Student: The target is a type II toxin-antitoxin system VapC family toxin from Phenylobacterium sp.

Target sequence: MDLLLDTHVLVWFAAGDRRLGPDFLSLLPDPGTRLFVSAVTAHEYVDLLMRGRFGQGVDLDQLRDVMGFHLLDFPAECRAVVQTLPDIHRDPVDRMLLAHAITLDLPLATADATLARYPVRIVW

Starting minibinder: MTEELKLERAVKIMRFLFKQQGIDPNDEDPSEDAQEYMKQQFKAFAGNDKEFGKKLMEEVKKQ

In silico complex, binder last:
């Protein structure tokens, strides 16, 4: 299964946080599981690190070494998809990530149940 | 090979998660909180596969 990750997944993984979803965790040993991190998510994670917003201080490269995720550029065409998203969720970063998931037809790993109201598959 | 790779990935990830929580899987007297955390993580990774769960636990402890 190919899976796009949101920022909180990275933050909670870096901490070993108990909030990591059991369905998400169950996928990680499987060699067929491919994890993807959008440039949008990567930048938000780095911004949180620079601001000291979480205590572990695990840089993105260390997290990639453990998780084995692939970094994806954010395609410019996603800007048009963002415009089509109903005004249910207003966070610009979440809206960009939703657009990325829709464009690539990827399920999204997120604890945010409100994102399931969009045409995107959720795994948690 | 696939089973070996599955185990290798699970061990690597679980060691990292335990480390970030300050949990030593070889602790002979773990707190209730640490016991519950370890139980939750093993359950998530192994599900109902008792043999994989046993191998995973053994390998995680080898450090």
């Amino acid at each position: 299964m190919d899976l796009l990750l949101d920022t909180h997944v990275l933050v909670w993984f870096a901490a070993g946080d108990r909030r990591l979803g059991p369905d998400f965790l169950s996928l990680l040993p499987d060699p067929g599981t491919r994890l993807f991190v959008s440039a949008v998510t990567a930048h938000e994670y780095v911004d949180l690190l620079m601001r000291g917003r979480f205590g572990q201080g695990v840089d993105l490269d260390q997290l990639r070494d453990v998780m084995g995720f692939h970094l994806l550029d954010f395609p410019a065409e996603c800007r048009a998809v963002v415009q089509t998203l109903p005004d249910i969720h207003r966070d610009p970063v979440d809206r960009m990530l939703l657009a990325h998931a829709i464009t690539l037809d990827l399920p999204l790993a997120t604890a945010d149940a409100t994102l399931a109201r969009y045409p995107v598959r959720i795994v948690w | 090979m696939t089973e070996e790779l599955k185990l290798e990935r699970a061990v690597k990830i679980m060691r990292f998660l335990f480390k970030q929580q300050g949990i030593d899987p070889n602790d002979e007297d773990p707190s209730e909180d640490a016991q519950e955390y370890m139980k939750q993580q093993f359950k998530a990774f192994a599900g109902n596969d008792k043999e994989f769960g046993k191998k995973l636990m053994e390998e995680v402890k080898k450090q």

Tutor: Every structure and outcome here is a computed view of the interface, not a laboratory measurement.

Student: The first mutant is K6W/F16M/L17T/Q21F. Binder K6 touches target P29, F16 and L17 share target F13, and Q21 hydrogen-bonds to the target backbone at A15 and G16. Does this hurt or help predicted binding?

Tutor: It is predicted to hurt badly. No reliable binding arrangement emerges. Trimming the hydrophobic cover over target F13 may contribute, but the four changes cannot be separated.

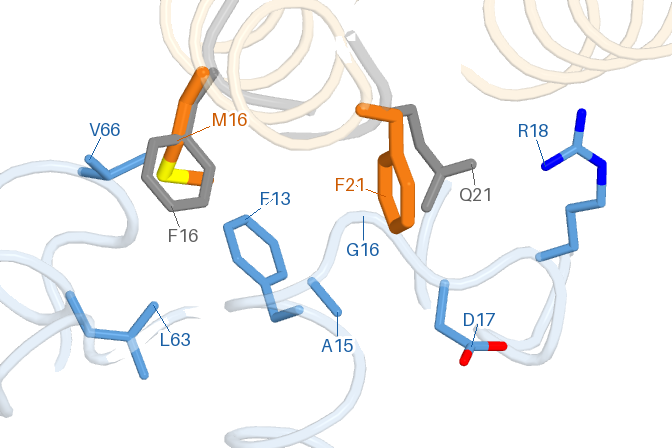
F16M and Q21F overlaid on the earlier pose near target F13, G16 and V66, with old side chains gray, new ones orange and target residues blue. These views use one predicted model apiece and draw its polar contacts as dashes; a bond that most other predictions lack is treated as absent in the text.

Student: In F16T/Q20L/A44Q, the original F16 nestles among target F13, A14, V58, L63 and V66, Q20 hydrogen-bonds to target A14 and Q56, and A44 meets target L25. Does modelled binding go down?

Tutor: Yes, predicted binding falls sharply, and the binder cannot be placed with confidence. Threonine is probably too small and polar for that hydrophobic pocket, though the other changes may contribute.

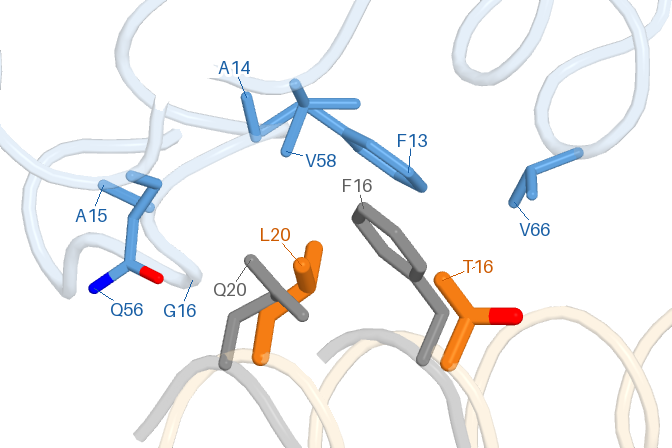
Q20L and F16T near target F13, A14, Q56 and V66.

Student: Which direction does R9K/L17M/Q20E take computed binding? R9 hydrogen-bonds to the target backbone at L28 and D30, L17 touches target F13, and Q20 bonds to target A14 and Q56.

Tutor: Downward, in the prediction. K9 keeps only the bond to target L28, M17 touches target F13 and G16, and E20 merely rests on target A15. An unpartnered charge beside that nonpolar surface may be costly.

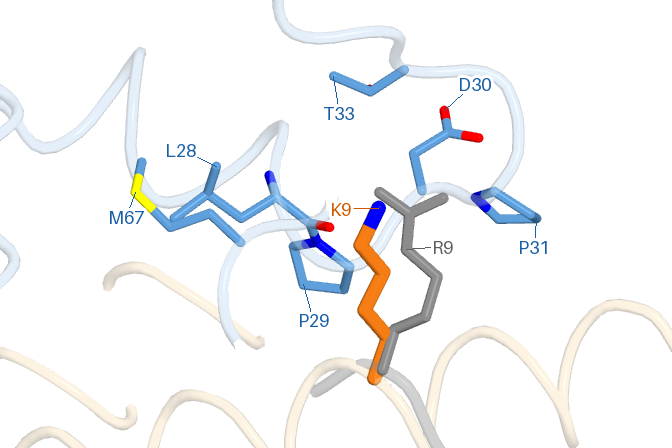
R9K near target L28, P29 and D30.

Student: Is predicted binding stronger or weaker for R9L/A10F/D33L/F45V? R9 bonds to the target backbone, A10 touches target P29, D33 forms a salt bridge with target R18, and F45 covers target L25 and P29.

Tutor: Much weaker, as modelled, with no trustworthy placement. Leucine side chains cannot make those polar contacts, and phenylalanine may crowd target P29.

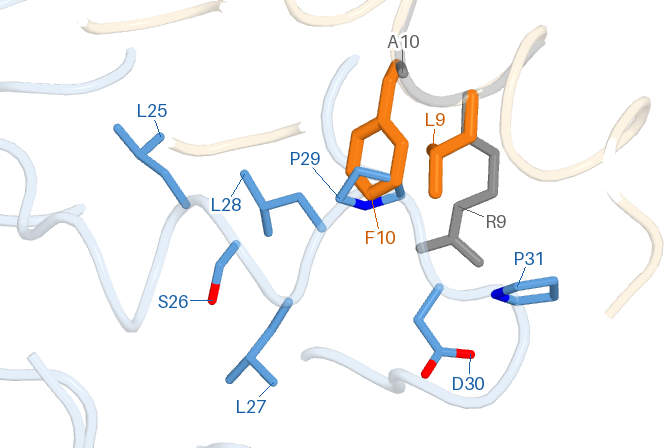
R9L and A10F overlaid on the earlier pose near target L28, P29 and D30.

Student: Rate L5Y/Q20H/D33S/Q40N. L5 lies against target P31, Q20 bonds to target A14 and Q56, and D33 pairs with target R18, which Q40 only grazes.

Tutor: It is expected to be harmful. Y5 still touches target P31, H20 rests on target A15 without the former bonds, and S33 hydrogen-bonds to target R18. Binder R9 also trades its bond to target D30 for one to M67. No single cause stands out.

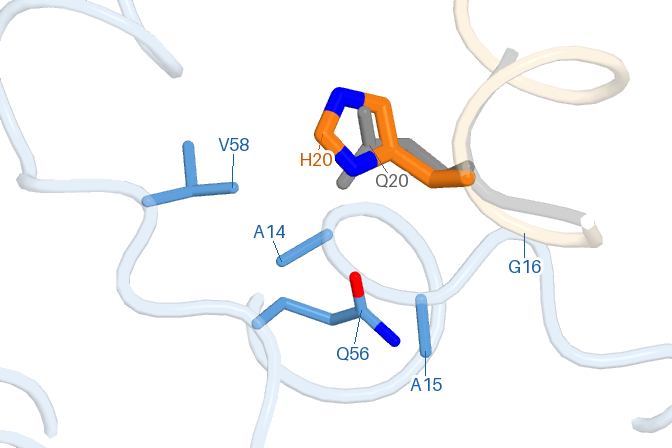
Q20H near target A14, A15 and Q56.

Student: Is Q21R/E36D/A44I predicted to bind better or worse than the baseline, still our starting design? Q21 bonds to target A15 and G16, E36 has no lasting contact, and A44 touches target L25.

Tutor: Better, by prediction, so all three changes enter the baseline. I44 spans target P22, L25 and S26. R21 keeps the bond to target G16 despite the like charge of target R18, which D36 brushes. Isoleucine's broader coverage of the target helix is a plausible reason, though it is not isolated.

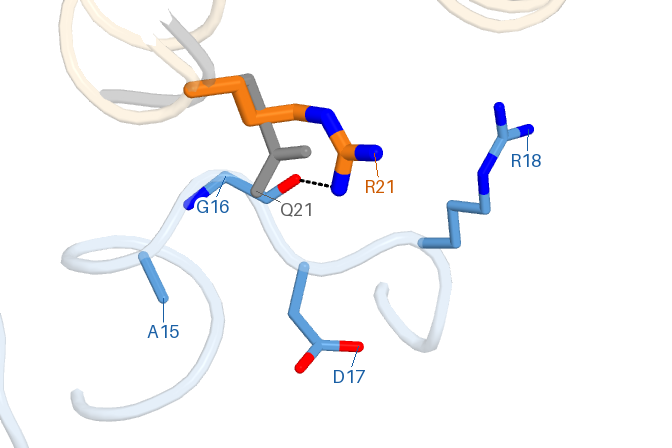
Q21R near target A15, G16 and R18.

Student: Does M14A/D36E/G53A/M57L hurt or help? D36 skims target R18, and the others make no consistent target contact.

Tutor: Neither, in the prediction, so the baseline stays. E36 also skims target R18 and the rest remain off the interface, probably explaining the tie.

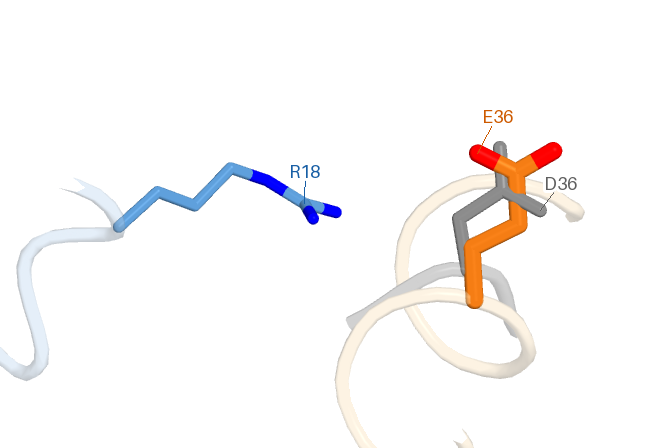
D36E beside target R18.

Student: Does modelled binding drop with M1V/L5I/R21E? M1 grazes target P31, L5 rests against it, and R21 bonds to target G16.

Tutor: Yes, it is expected to drop. V1 loses contact, I5 only brushes target P29 and P31, and E21 touches target G16 without bonding. Binder Q40 also loses a hydrogen bond to target R18. Together these losses may outweigh any relief of charge repulsion.

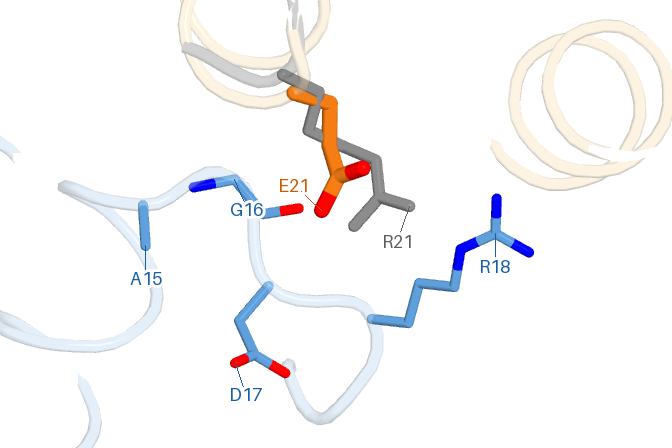
R21E near target G16, D17 and R18.

Student: Which way does R9M/D33F/I44V/F45L move predicted binding? R9 bonds to target D30, D33 pairs with target R18, and I44 and F45 flank target L25.

Tutor: Steeply downward, as computed. V44 and L45 keep their partners, but M9 and F33 only lean on target P29 and R18, respectively. Losing several polar contacts at once may be responsible, perhaps alongside looser packing from the smaller side chains.

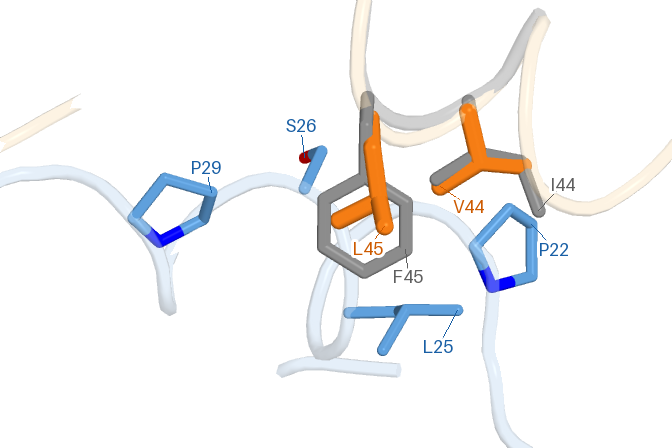
I44V and F45L near target P22, L25, S26 and P29.

Student: Is I13T/L17I/R21F/Y37F expected to be stronger or weaker? I13 touches target F13 and L28, L17 touches target F13, and R21 and Y37 both bond to the backbone of target G16.

Tutor: Far weaker, by prediction, with no dependable bound structure. Threonine puts a hydroxyl into a hydrophobic contact, while F37 lacks tyrosine's bonding hydroxyl. Either could matter.

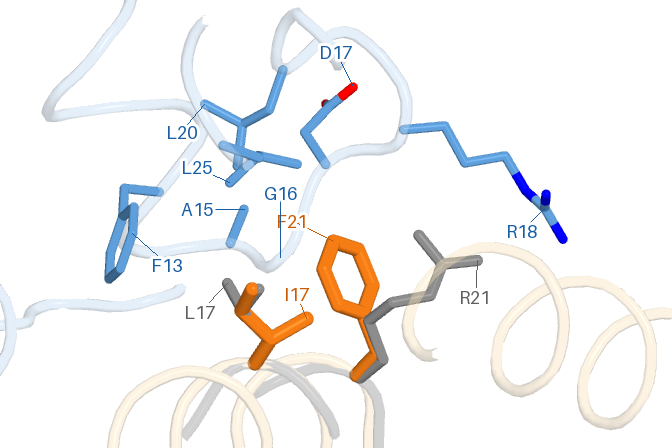
R21F and L17I overlaid on the earlier pose near target F13, G16 and R18.

Student: How would you rate Q20A/Q40E/K54R? Q20 bonds to target A14 and touches A15, Q40 bonds to target R18, and K54 has no regular partner.

Tutor: Neutral, by prediction, so none is carried forward. A20 still touches target A15, E40 forms a salt bridge with target R18, and R54 stays uninvolved. Either Q20's bond is dispensable or the new bridge offsets its loss.

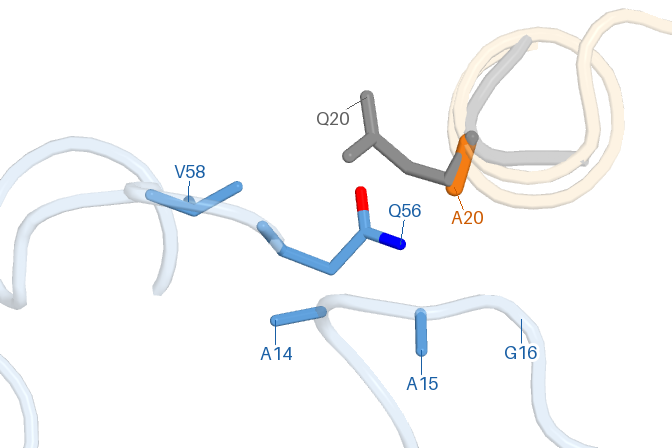
Q20A near target A14, A15 and Q56.

Student: Is R9K/R21W/Y37S expected to bind better or worse than the baseline? R9 bonds to target D30, R21 and Y37 bond to target G16, and Y37 also lies against target G16 and R18.

Tutor: Much worse, as modelled. K9 and W21 preserve their bonds to the target backbone, but S37 offers only a hydrogen bond to target R18, and binder Q20 and D33 lose contacts. Removing the tyrosine ring, or adding bulky tryptophan, may unsettle the fit around this target loop.

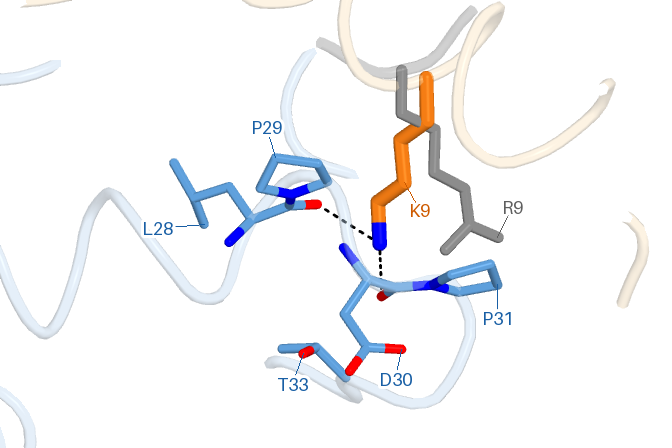
R9K near target L28, P29 and D30.

Student: Does L5M/F16Y/I44F help or hurt? L5 touches target P31, F16 fills the hydrophobic pocket, and I44 spans target P22, L25 and S26.

Tutor: It hurts predicted binding. M5 lets go of target P31, and F44 loses target S26. Y16 gains a bond to the backbone of target A14 but leaves V58 and L63, suggesting that a hydrogen bond does not repay the lost packing.

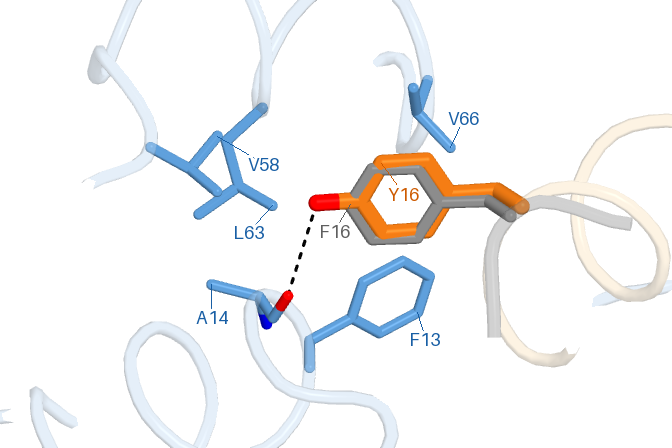
F16Y among target F13, A14, V58, L63 and V66.

Student: Does computed binding fall after K6Q/D33S/D36S? K6 touches target P29, D33 pairs with target R18, and D36 brushes that arginine.

Tutor: No, it is predicted to stay level, and the baseline stands. Q6 touches target P29 and P31, S33 retains a hydrogen bond from its backbone to target R18, and S36 remains marginal. The salt bridge from position 33 appears dispensable here.

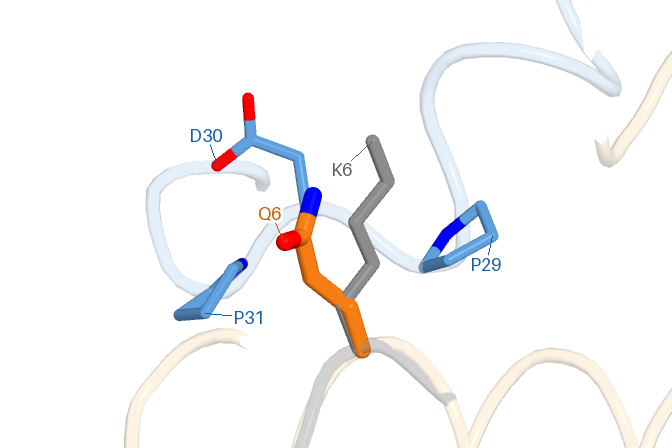
K6Q near target P29, D30 and P31.

Student: What is the direction for A10V/L17S/R21H? A10 meets target P29, L17 meets target F13, and R21 bonds to target G16.

Tutor: Downward: predicted binding deteriorates greatly. V10 and H21 keep those contacts, but S17 leaves target F13 and only grazes G16. Binder L5 and Q40 also lose contacts. Uncovering the target's aromatic ring is a likely contributor.

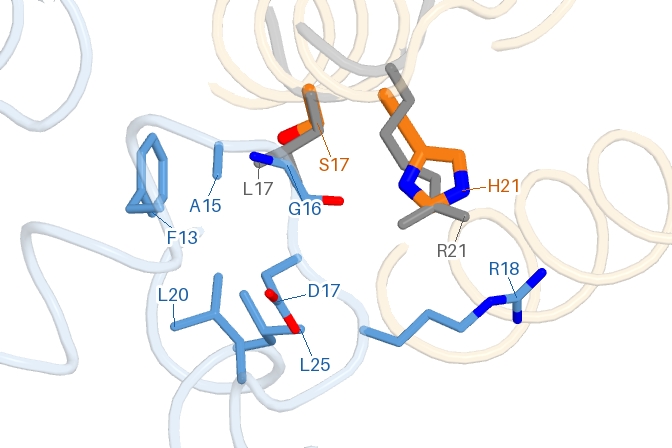
R21H and L17S near target F13, G16 and R18.

Student: Is modelled binding stronger or weaker for T2K/Q20A/Q40E/Q41H? T2 grazes target P31, Q20 bonds to target A14, Q40 bonds to target R18, and Q41 skims target L25.

Tutor: Stronger, in the prediction, making this the baseline. A20 rests on target A15 and E40 pairs with target R18, while binder R21 loses its bond to target G16. Q20A/Q40E only tied when combined with K54R, so T2K or Q41H may matter. Both still make only glancing contact, leaving the gain unexplained.

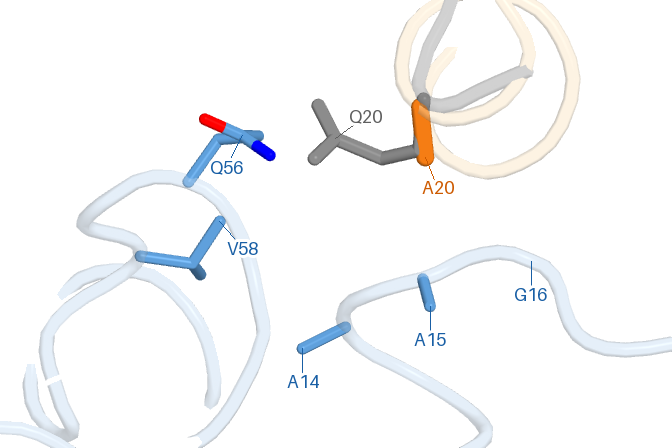
Q20A near target A14, A15 and G16.

Student: Rate K2A/L17R/Y37N. K2 grazes target P31, L17 touches target F13, and Y37 bonds to target G16 while lying against R18.

Tutor: Very harmful, as computed. A2 remains marginal, and N37 scarcely reaches target G16 and R18. R17 bonds to the target backbone at W12, F13 and D17, but this probably cannot repay losing tyrosine and placing a charge among target F13, L20 and L25.

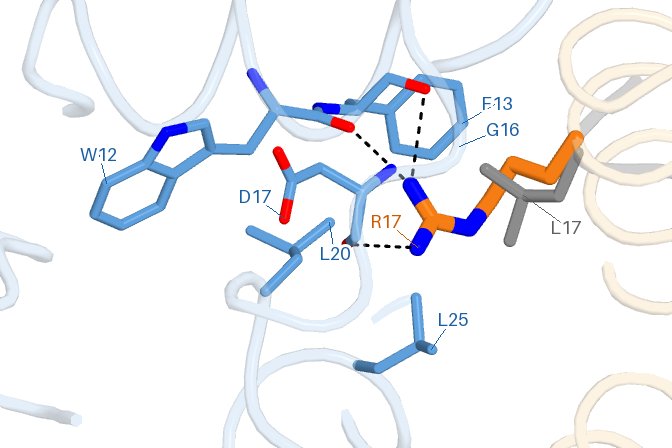
L17R near target W12, F13, D17, L20 and L25.

Student: Which design comes out best overall?

Tutor: The one carrying T2K/Q20A/Q21R/E36D/Q40E/Q41H/A44I. It is predicted to bind better than the start, with a confidently modelled interface.

Final sequence: MKEELKLERAVKIMRFLFKARGIDPNDEDPSEDAQDYMKEHFKIFAGNDKEFGKKLMEEVKKQ

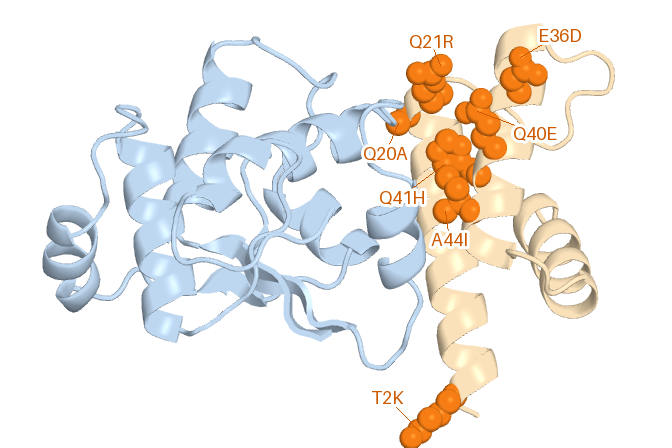
The final complex, with the target pale blue, the binder pale orange and side chains differing from the start as orange spheres.

Student: What does this target want from a binder?

Tutor: The predictions favor a hydrophobic face on the binder's first helix: F16 in the pocket, with I13 and L17 against target F13. Nearby, L5, R9 and a small A10 hold the target loop from P29 to P31. On the second helix, they favor I44 and F45 over target L25, Y37 with its ring and hydroxyl at target G16, and a polar partner for target R18, such as D33 or E40. Position 20 can be small, and position 21 accepts arginine despite the neighboring positive charge.

Because the changes come in groups, these preferences are inferences. The predictions argue against shrinking the central hydrophobic residues or making them polar, replacing Y37, and trading close packing for extra hydrogen bonds.